# Fitting a nanobody to a DUF596 protein

This site on a DUF596 domain-containing protein from Burkholderiaceae mixes acidic loops with greasy helical surfaces. An aspartate gives up its water reluctantly and needs polar partners in return, while the hydrocarbon beside it is best covered by more hydrocarbon. A binder has to supply both kinds of chemistry in a small space.

The target: MLSDYRYKFIVSYVDGMALDAVWLYIQDDAGDYFERKSLFLWVLRGLLDERVIVAGKHGRQFSEKVDEIANMFESAFPESESGLDDGIWFFSEACPAGIGWIGQDGNVYWT

The starting nanobody: QVQLVESGGGLVQPGGSLRLSCAASGFTFSSFAMTWVRQAPGKGPEWIATISRKGSTLYDDSTKGRFTISRDNAKNTLYLQMTSLKPEDTALYYCAKSAALAARGFPRGIDYRGPGTQVTVSS

Structure prediction before any mutation:
């Protein structure tokens, strides 16, 4: 989906930010809404697989596998770009999870 | 050329109220989310609130319940109604044309910002 360089650049740039930032910074890396959704899910999987982030909601860190978390997002993702409500959807009850960044100290810094 | 011009700041006593305005020009205002950010002397920028094109709002916890973001698309104007002001609200307040929300800090992804309006809360 992205080159290794582009992926690492995006990850570095959004480090510590919520998922709406990931959505924002891939806008130019894919064409239509469906392609951008697919790219977003690909980046989300990468961050989870590499243990850069954890997912969670309502005070619970998710123990689900990366594929299960990604499928939750796939199922819940709005059918059109207007449904993302300029990124506010990522903070809503309809969004399956928020993320925390795993620091070098091993602590999780929730967004 | 995009321009954002803030106004309505000033000196107020603790417990007071102010309404800030941000006049926008050079872009289709109704097509963008808009954000308020503040910066106190010697500190980094602090995100306050964002309002979507649809009017949905999101607030930082420290000002939630005291500050209200709103927009008037017919007047190309963004507002911040501030109440129950405290000395720690003293800062330069500026509006921004933004698409990213950061729950904990400086909002990255600001396309443009204005020069700001000073709010000073002091007895």
């Amino acid at each position: 989906m992205l080159s290794d360089y582009r992926y690492k650049f995006i990850v570095s740039y959004v480090d510590g930010m919520a998922l709406d930032a990931v959505w924002l910074y891939i806008q130019d890396d894919a064409g239509d809404y469906f392609e951008r959704k697919s790219l977003f899910l690909w980046v989300l999987r990468g961050l989870l697989d590499e243990r850069v982030i954890v997912a969670g909601k309502h005070g619970r860190q998710f123990s689900e596998k990366v594929d299960e978390i990604a499928n939750m997002f796939e199922s819940a993702f709005p059918e059109s770009e207007s449904g993302l409500d300029d990124g506010i959807w990522f903070f809503s009850e309809a969004c399956p999870a928020g993320i925390g960044w795993i620091g070098q100290d091993g602590n999780v810094y929730w967004t | 050329q995009v321009q954002l011009v803030e106004s309505g700041g000033g000196l107020v006593q603790p417990g007071g109220s102010l309404r800030l305005s941000c006049a926008a020009s050079g872009f289709t205002f109704s097509s963008f989310a808009m954000t308020w950010v503040r910066q106190a002397p010697g500190k980094g920028p602090e995100w306050i609130a964002t309002i979507s094109r649809k009017g949905s709002t999101l607030y930082d916890d420290s000002t939630k319940g005291r500050f209200t973001i709103s927009r008037d698309n017919a007047k190309n104007t963004l507002y911040l109604q501030m109440t129950s002001l405290k000395p720690e609200d003293t800062a330069l307040y500026y509006c921004a044309k933004s698409a990213a929300l950061a729950a904990r800090g400086f909002p990255r992804g600001i396309d443009y910002r204005g020069p700001g309006t000073q709010v000073t809360v002091s007895s």

Every structure and binding outcome here is a computed prediction, with nothing measured. Residues are numbered sequentially along each chain, without an antibody numbering scheme.

At the start, the binder's CDR1 and CDR2 loops meet the target around D85 and D86, while CDR3 reaches target M17, D20, L24, I88 and F91. Each design modifies the running best, and its substitutions are kept only if it improves on it.

## 1. Would the binder bind better or worse after S52→N/R53→N?

Far worse, the prediction says. Binder S52 hydrogen-bonds to target D85, and binder R53 forms a salt bridge with target D86. The asparagines add bulk at 52 and remove the charge at 53. Either could hurt, but the variant has no reliable pose to inspect.

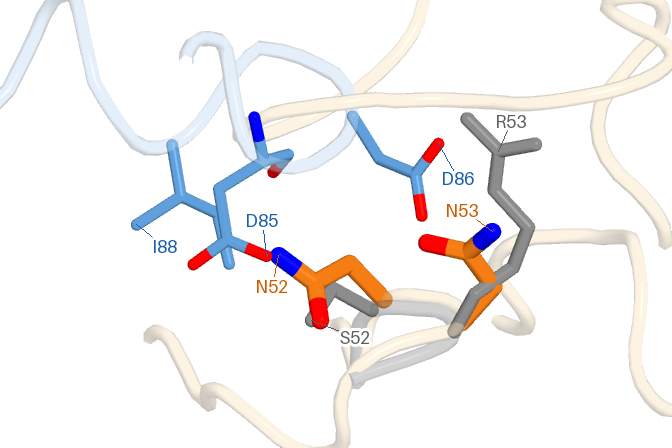
S52→N/R53→N laid onto the earlier pose, with old side chains gray, new ones orange, and target D85, D86 and I88 blue. Each close-up shows one of several predicted models, with close polar atoms joined by dashes; the description keeps to bonds found in a majority of the models.

## 2. Does the K54→Y/L58→W/A100→K/A102→L variant bind less or more avidly?

Much less avidly, by prediction. Binder K54 hydrogen-bonds to the backbone of target S82, and binder L58 rests on target F91. Bulkier replacements may not fit, though the uncertain pose leaves the culprit unknown.

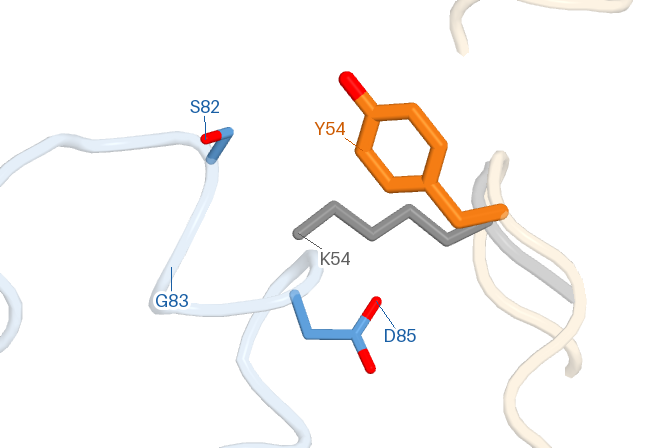
K54→Y laid onto the earlier pose, near target S82, G83 and D85.

## 3. Does A100→Q make the binder less effective?

No, it is predicted to be about equally effective. In CDR3, alanine grazes target D20 and L24, whereas glutamine settles against L24. The closer contact brings no evident gain, so alanine stays.

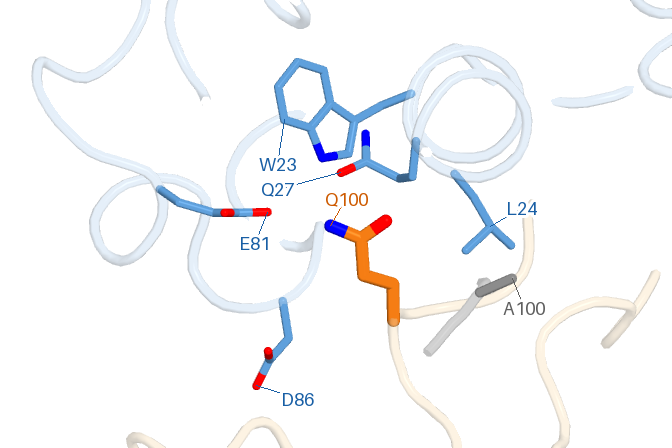
A100→Q, with the old binder laid onto the new pose, near target W23, L24 and Q27.

## 4. Would binding be better or worse after A33→L/A99→L/L101→I/G109→L?

Better, in the model. Binder G109 only skims the surface, but leucine there covers target M17 and Y25. Binder I101 keeps the backbone hydrogen bond to target D20 and the packing against I88 and F91, while positions 33 and 99 touch more lightly than before. Burial at 109 is a plausible cause, though it is not isolated. All four substitutions carry forward.

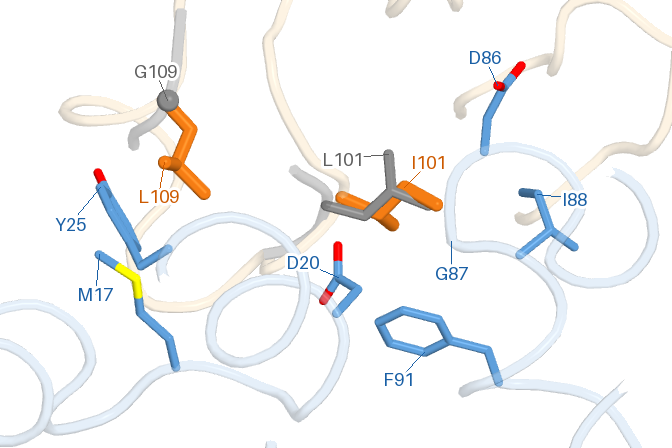
L101→I/G109→L among target M17, D20, Y25, I88 and F91.

## 5. Does I101→R/G105→K/R108→L/L109→F bind less or more avidly than the running best?

Less avidly, as modeled. Binder position 101 loses its contact with target I88, and 108 lets go of target M17 and the Y13 backbone. These losses may outweigh the wider reach of binder F109 across target M17, A21, L24 and Y25.

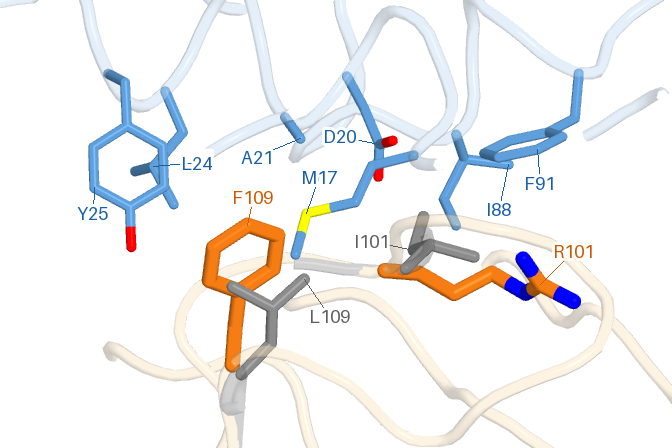
I101→R/L109→F with target M17, L24, Y25, I88 and F91.

## 6. Does S52→Y render the binder less effective?

Yes, far less effective in the prediction, with no dependable pose. The binder's serine sits close against target D85 and D86. Tyrosine also has a hydroxyl, but carries it on a large ring that probably cannot fit.

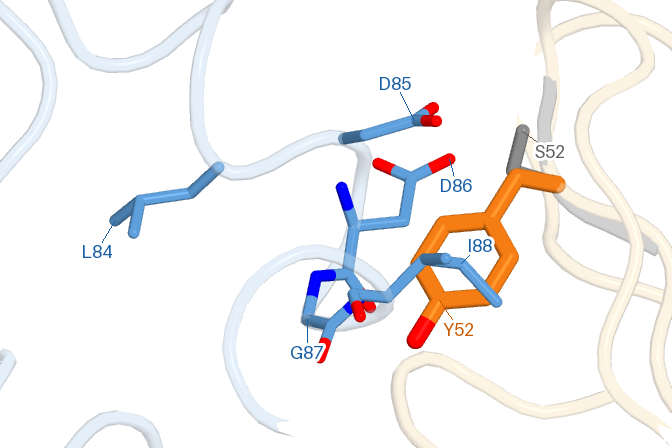
S52→Y laid onto the earlier pose, beside target D85, D86 and I88.

## 7. Would the binder bind better or worse after S52→G?

Far worse, as computed. Glycine gives up the hydrogen bond to target D85, and nearby binder K54 loses its bond to target S82. Being small is evidently not enough: serine's hydroxyl seems to help seat the loop.

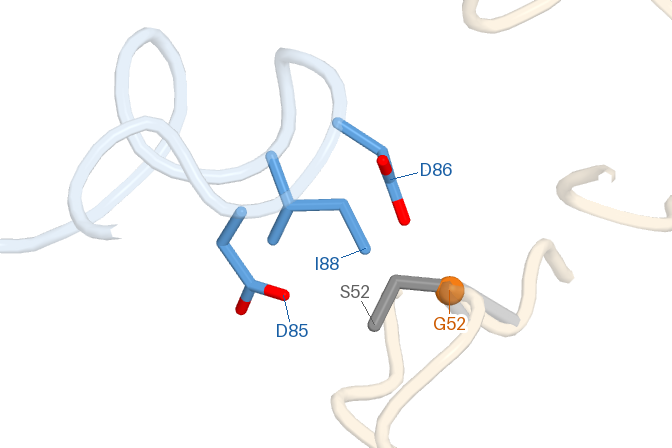
S52→G beside target D85, D86 and I88.

## 8. Does the A100→G/P107→L variant bind less or more avidly?

More avidly, the model suggests. Neither position makes much contact before or after, but binder A102 gains a backbone-to-backbone hydrogen bond with target A18. Adding glycine or removing proline may free CDR3 to settle closer. Both substitutions join the running best.

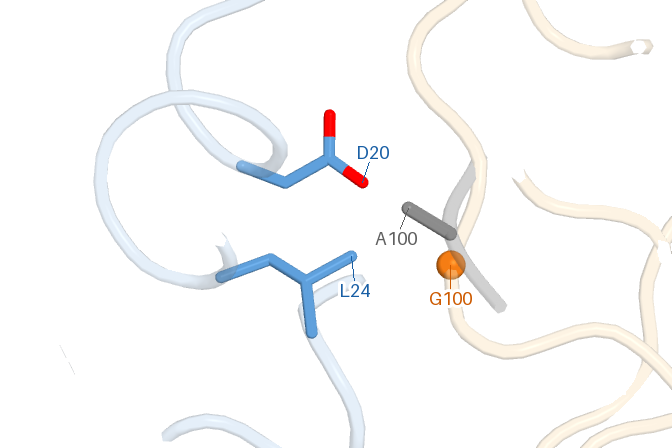
A100→G near target D20 and L24.

## 9. Does K54→R/I101→M make the binder less effective?

Yes, the predicted loss is large. Binder R54 still hydrogen-bonds to target S82 but no longer nestles against S82 and D85. Binder M101 keeps isoleucine's partners, yet neighboring A102 loses its bond to target A18. Shape may matter even when charge and greasiness are conserved.

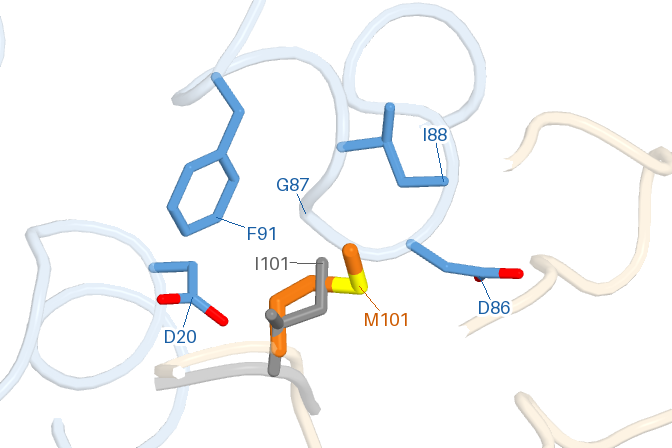
I101→M with target D20, I88 and F91.

## 10. Would binding be better or worse after L33→N/A102→R?

Far worse, by prediction, and no trustworthy pose emerges. In the running best, binder L33 leans on target D86, and binder A102 lies against target M17 while its backbone bonds to A18 and D20. Arginine might crowd that close approach, though the asparagine could also be responsible.

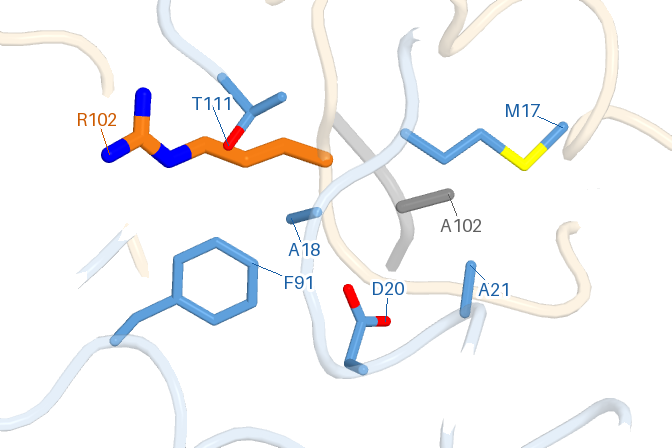
A102→R near target M17, A18 and D20.

## 11. Does the R108→I variant bind less or more avidly?

Less avidly, in the model. Isoleucine touches target Y13 and M17 but cannot replace arginine's hydrogen bond to the Y13 backbone. Binder A102 also loses its bond to target A18. New packing by binder F106 apparently fails to compensate.

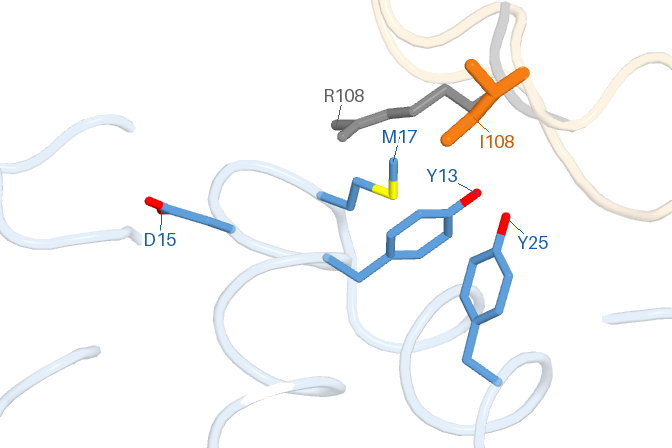
R108→I with target Y13, D15, M17 and Y25.

## 12. Does S52→T/R53→K/L99→T/L109→F render the binder less effective?

Yes, less effective as computed. Binder T52 and K53 preserve the bonds to target D85 and D86, T99 still brushes target L24, and F109 adds contact with target M17 and A21. The visible loss is binder A102's bond to target A18, so the contacts at the substituted positions explain little.

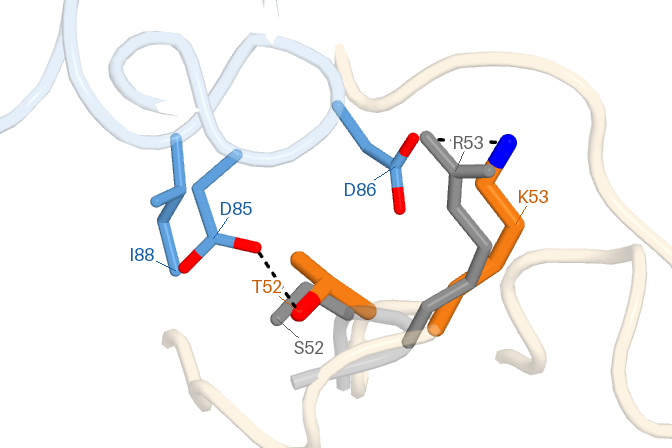
S52→T/R53→K beside target D85, D86 and I88.

## 13. Would the binder bind better or worse after F32→H?

Better, according to the prediction, and H32 carries forward. Neither side chain at this CDR1 position makes lasting contact with the target, so the contacts do not explain the gain. An indirect effect on loop shape is possible.

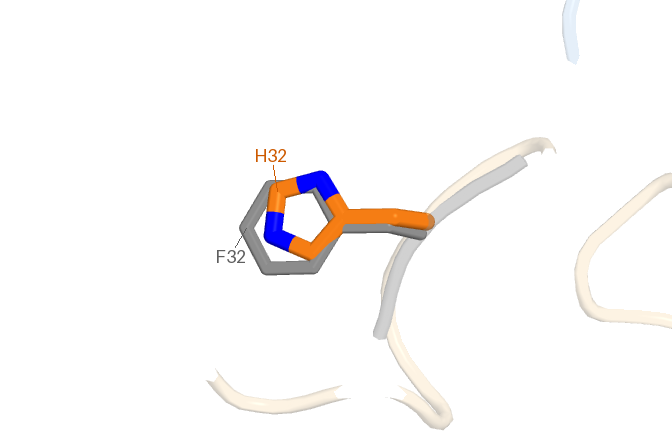
F32→H, with no target residue close enough to draw.

## 14. Does L99→V/I101→N bind less or more avidly than the running best?

Much less avidly, as modeled. Binder V99 still meets target L24, but N101 loses target I88, and binder A102 parts from target M17 and A18. A polar amide is probably a poor cover for the greasy patch, and new contacts elsewhere in CDR3 do not rescue it.

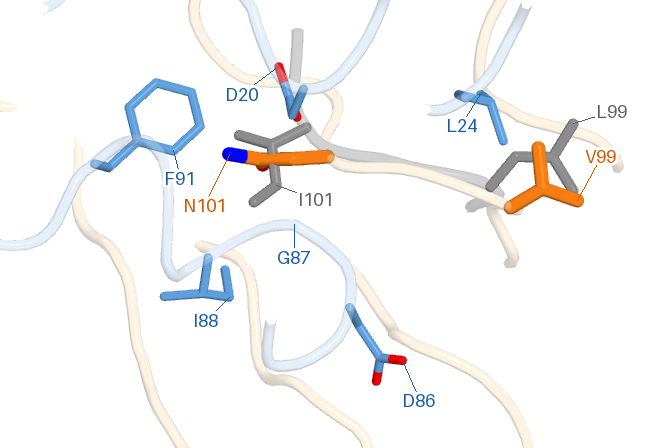
L99→V/I101→N with target D20, L24, I88 and F91.

## 15. Does F29→L/K54→S/I101→L/L109→P make the binder less effective?

Yes, far less effective in the model. Binder S54 trades the hold on target S82 for a hydrogen bond to D85, and binder L101 lacks the backbone bond to target D20. Leucine made that bond in the starting design, so context probably matters. Binder P109 still touches target L24 and Y25 but may constrain CDR3, while position 29 stays off the interface.

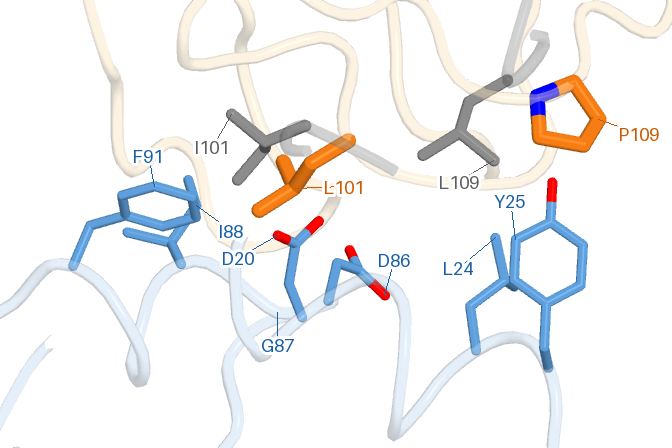
I101→L/L109→P with target D20, L24, Y25, I88 and F91.

## 16. Would binding be better or worse after S52→R/L99→Y/G100→H/A102→H?

Far worse, by prediction, with no convincing pose. Every substitution adds bulk, including where binder S52 and A102 hydrogen-bond to the target at close range. Crowding seems likely, however well arginine's charge might suit target D85.

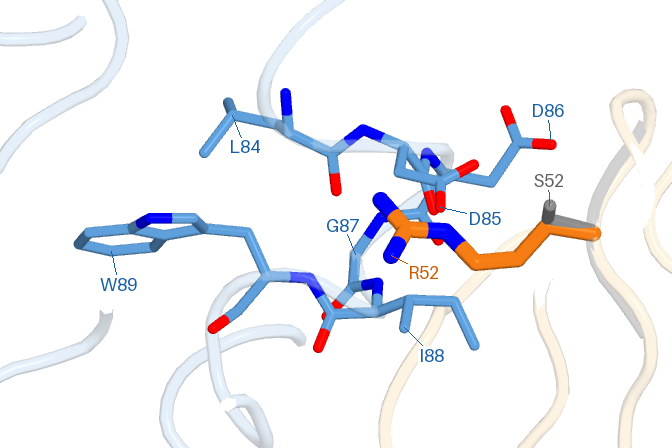
S52→R laid onto the earlier pose, near target D85, D86 and I88.

## 17. Does the S56→R/G105→Y variant bind less or more avidly?

Much less avidly, the prediction says, and its placement is uncertain. Binder S56 hydrogen-bonds to target D85 and touches I88, while binder G105 grazes target M17. Losing serine's short-range bond is one possible cause, and crowding by either large replacement is another.

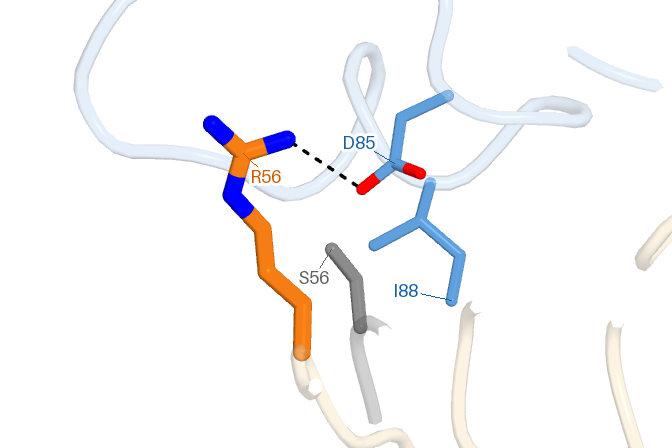
S56→R beside target D85 and I88.

## What this target wants

The overall best is design 13, predicted to bind far better than the start. It carries F32→H/A33→L/A99→L/A100→G/L101→I/P107→L/G109→L.

Its sequence: QVQLVESGGGLVQPGGSLRLSCAASGFTFSSHLMTWVRQAPGKGPEWIATISRKGSTLYDDSTKGRFTISRDNAKNTLYLQMTSLKPEDTALYYCAKSLGIAARGFLRLIDYRGPGTQVTVSS

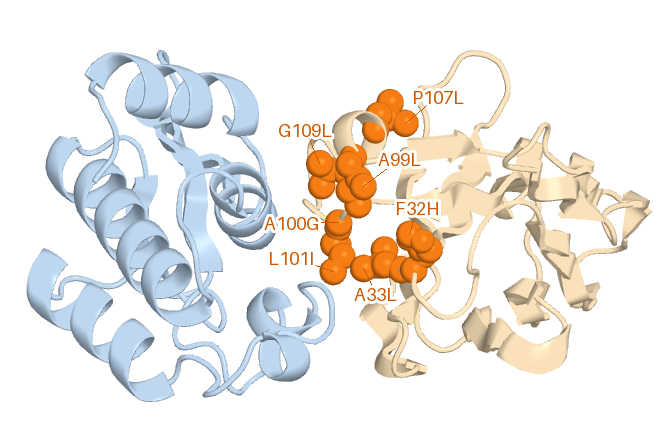
The final complex, with the target pale blue, the binder pale orange, and side chains that differ from the start as orange spheres.

At the target's acidic loop, the predictions favor the original CDR2: serines at binder 52 and 56 bonding to target D85, R53 pairing with target D86, and K54 reaching the backbone of target S82. The evidence is clearest at 52, where glycine and tyrosine each cause a large loss alone.

In CDR3, they favor a branched hydrophobic residue at 101 over target I88 and F91, leucines at 99 and 109 against target L24 and Y25, and arginine at 108 to bond with the backbone of target Y13. A small residue at binder 102 appears to let the loop's backbone meet target A18 and D20. Binder H32 and the G100/L107 pair are also favored, despite making little contact.

The predictions argue against bulk at the snug binder positions 52, 56 and 102, polar side chains at 101, and plain hydrocarbon at 108, although only 52 and 108 were tested alone. Positive charge is no shortcut on this acidic site: the favored side chains are those that fit while leaving the hydrogen bonds intact.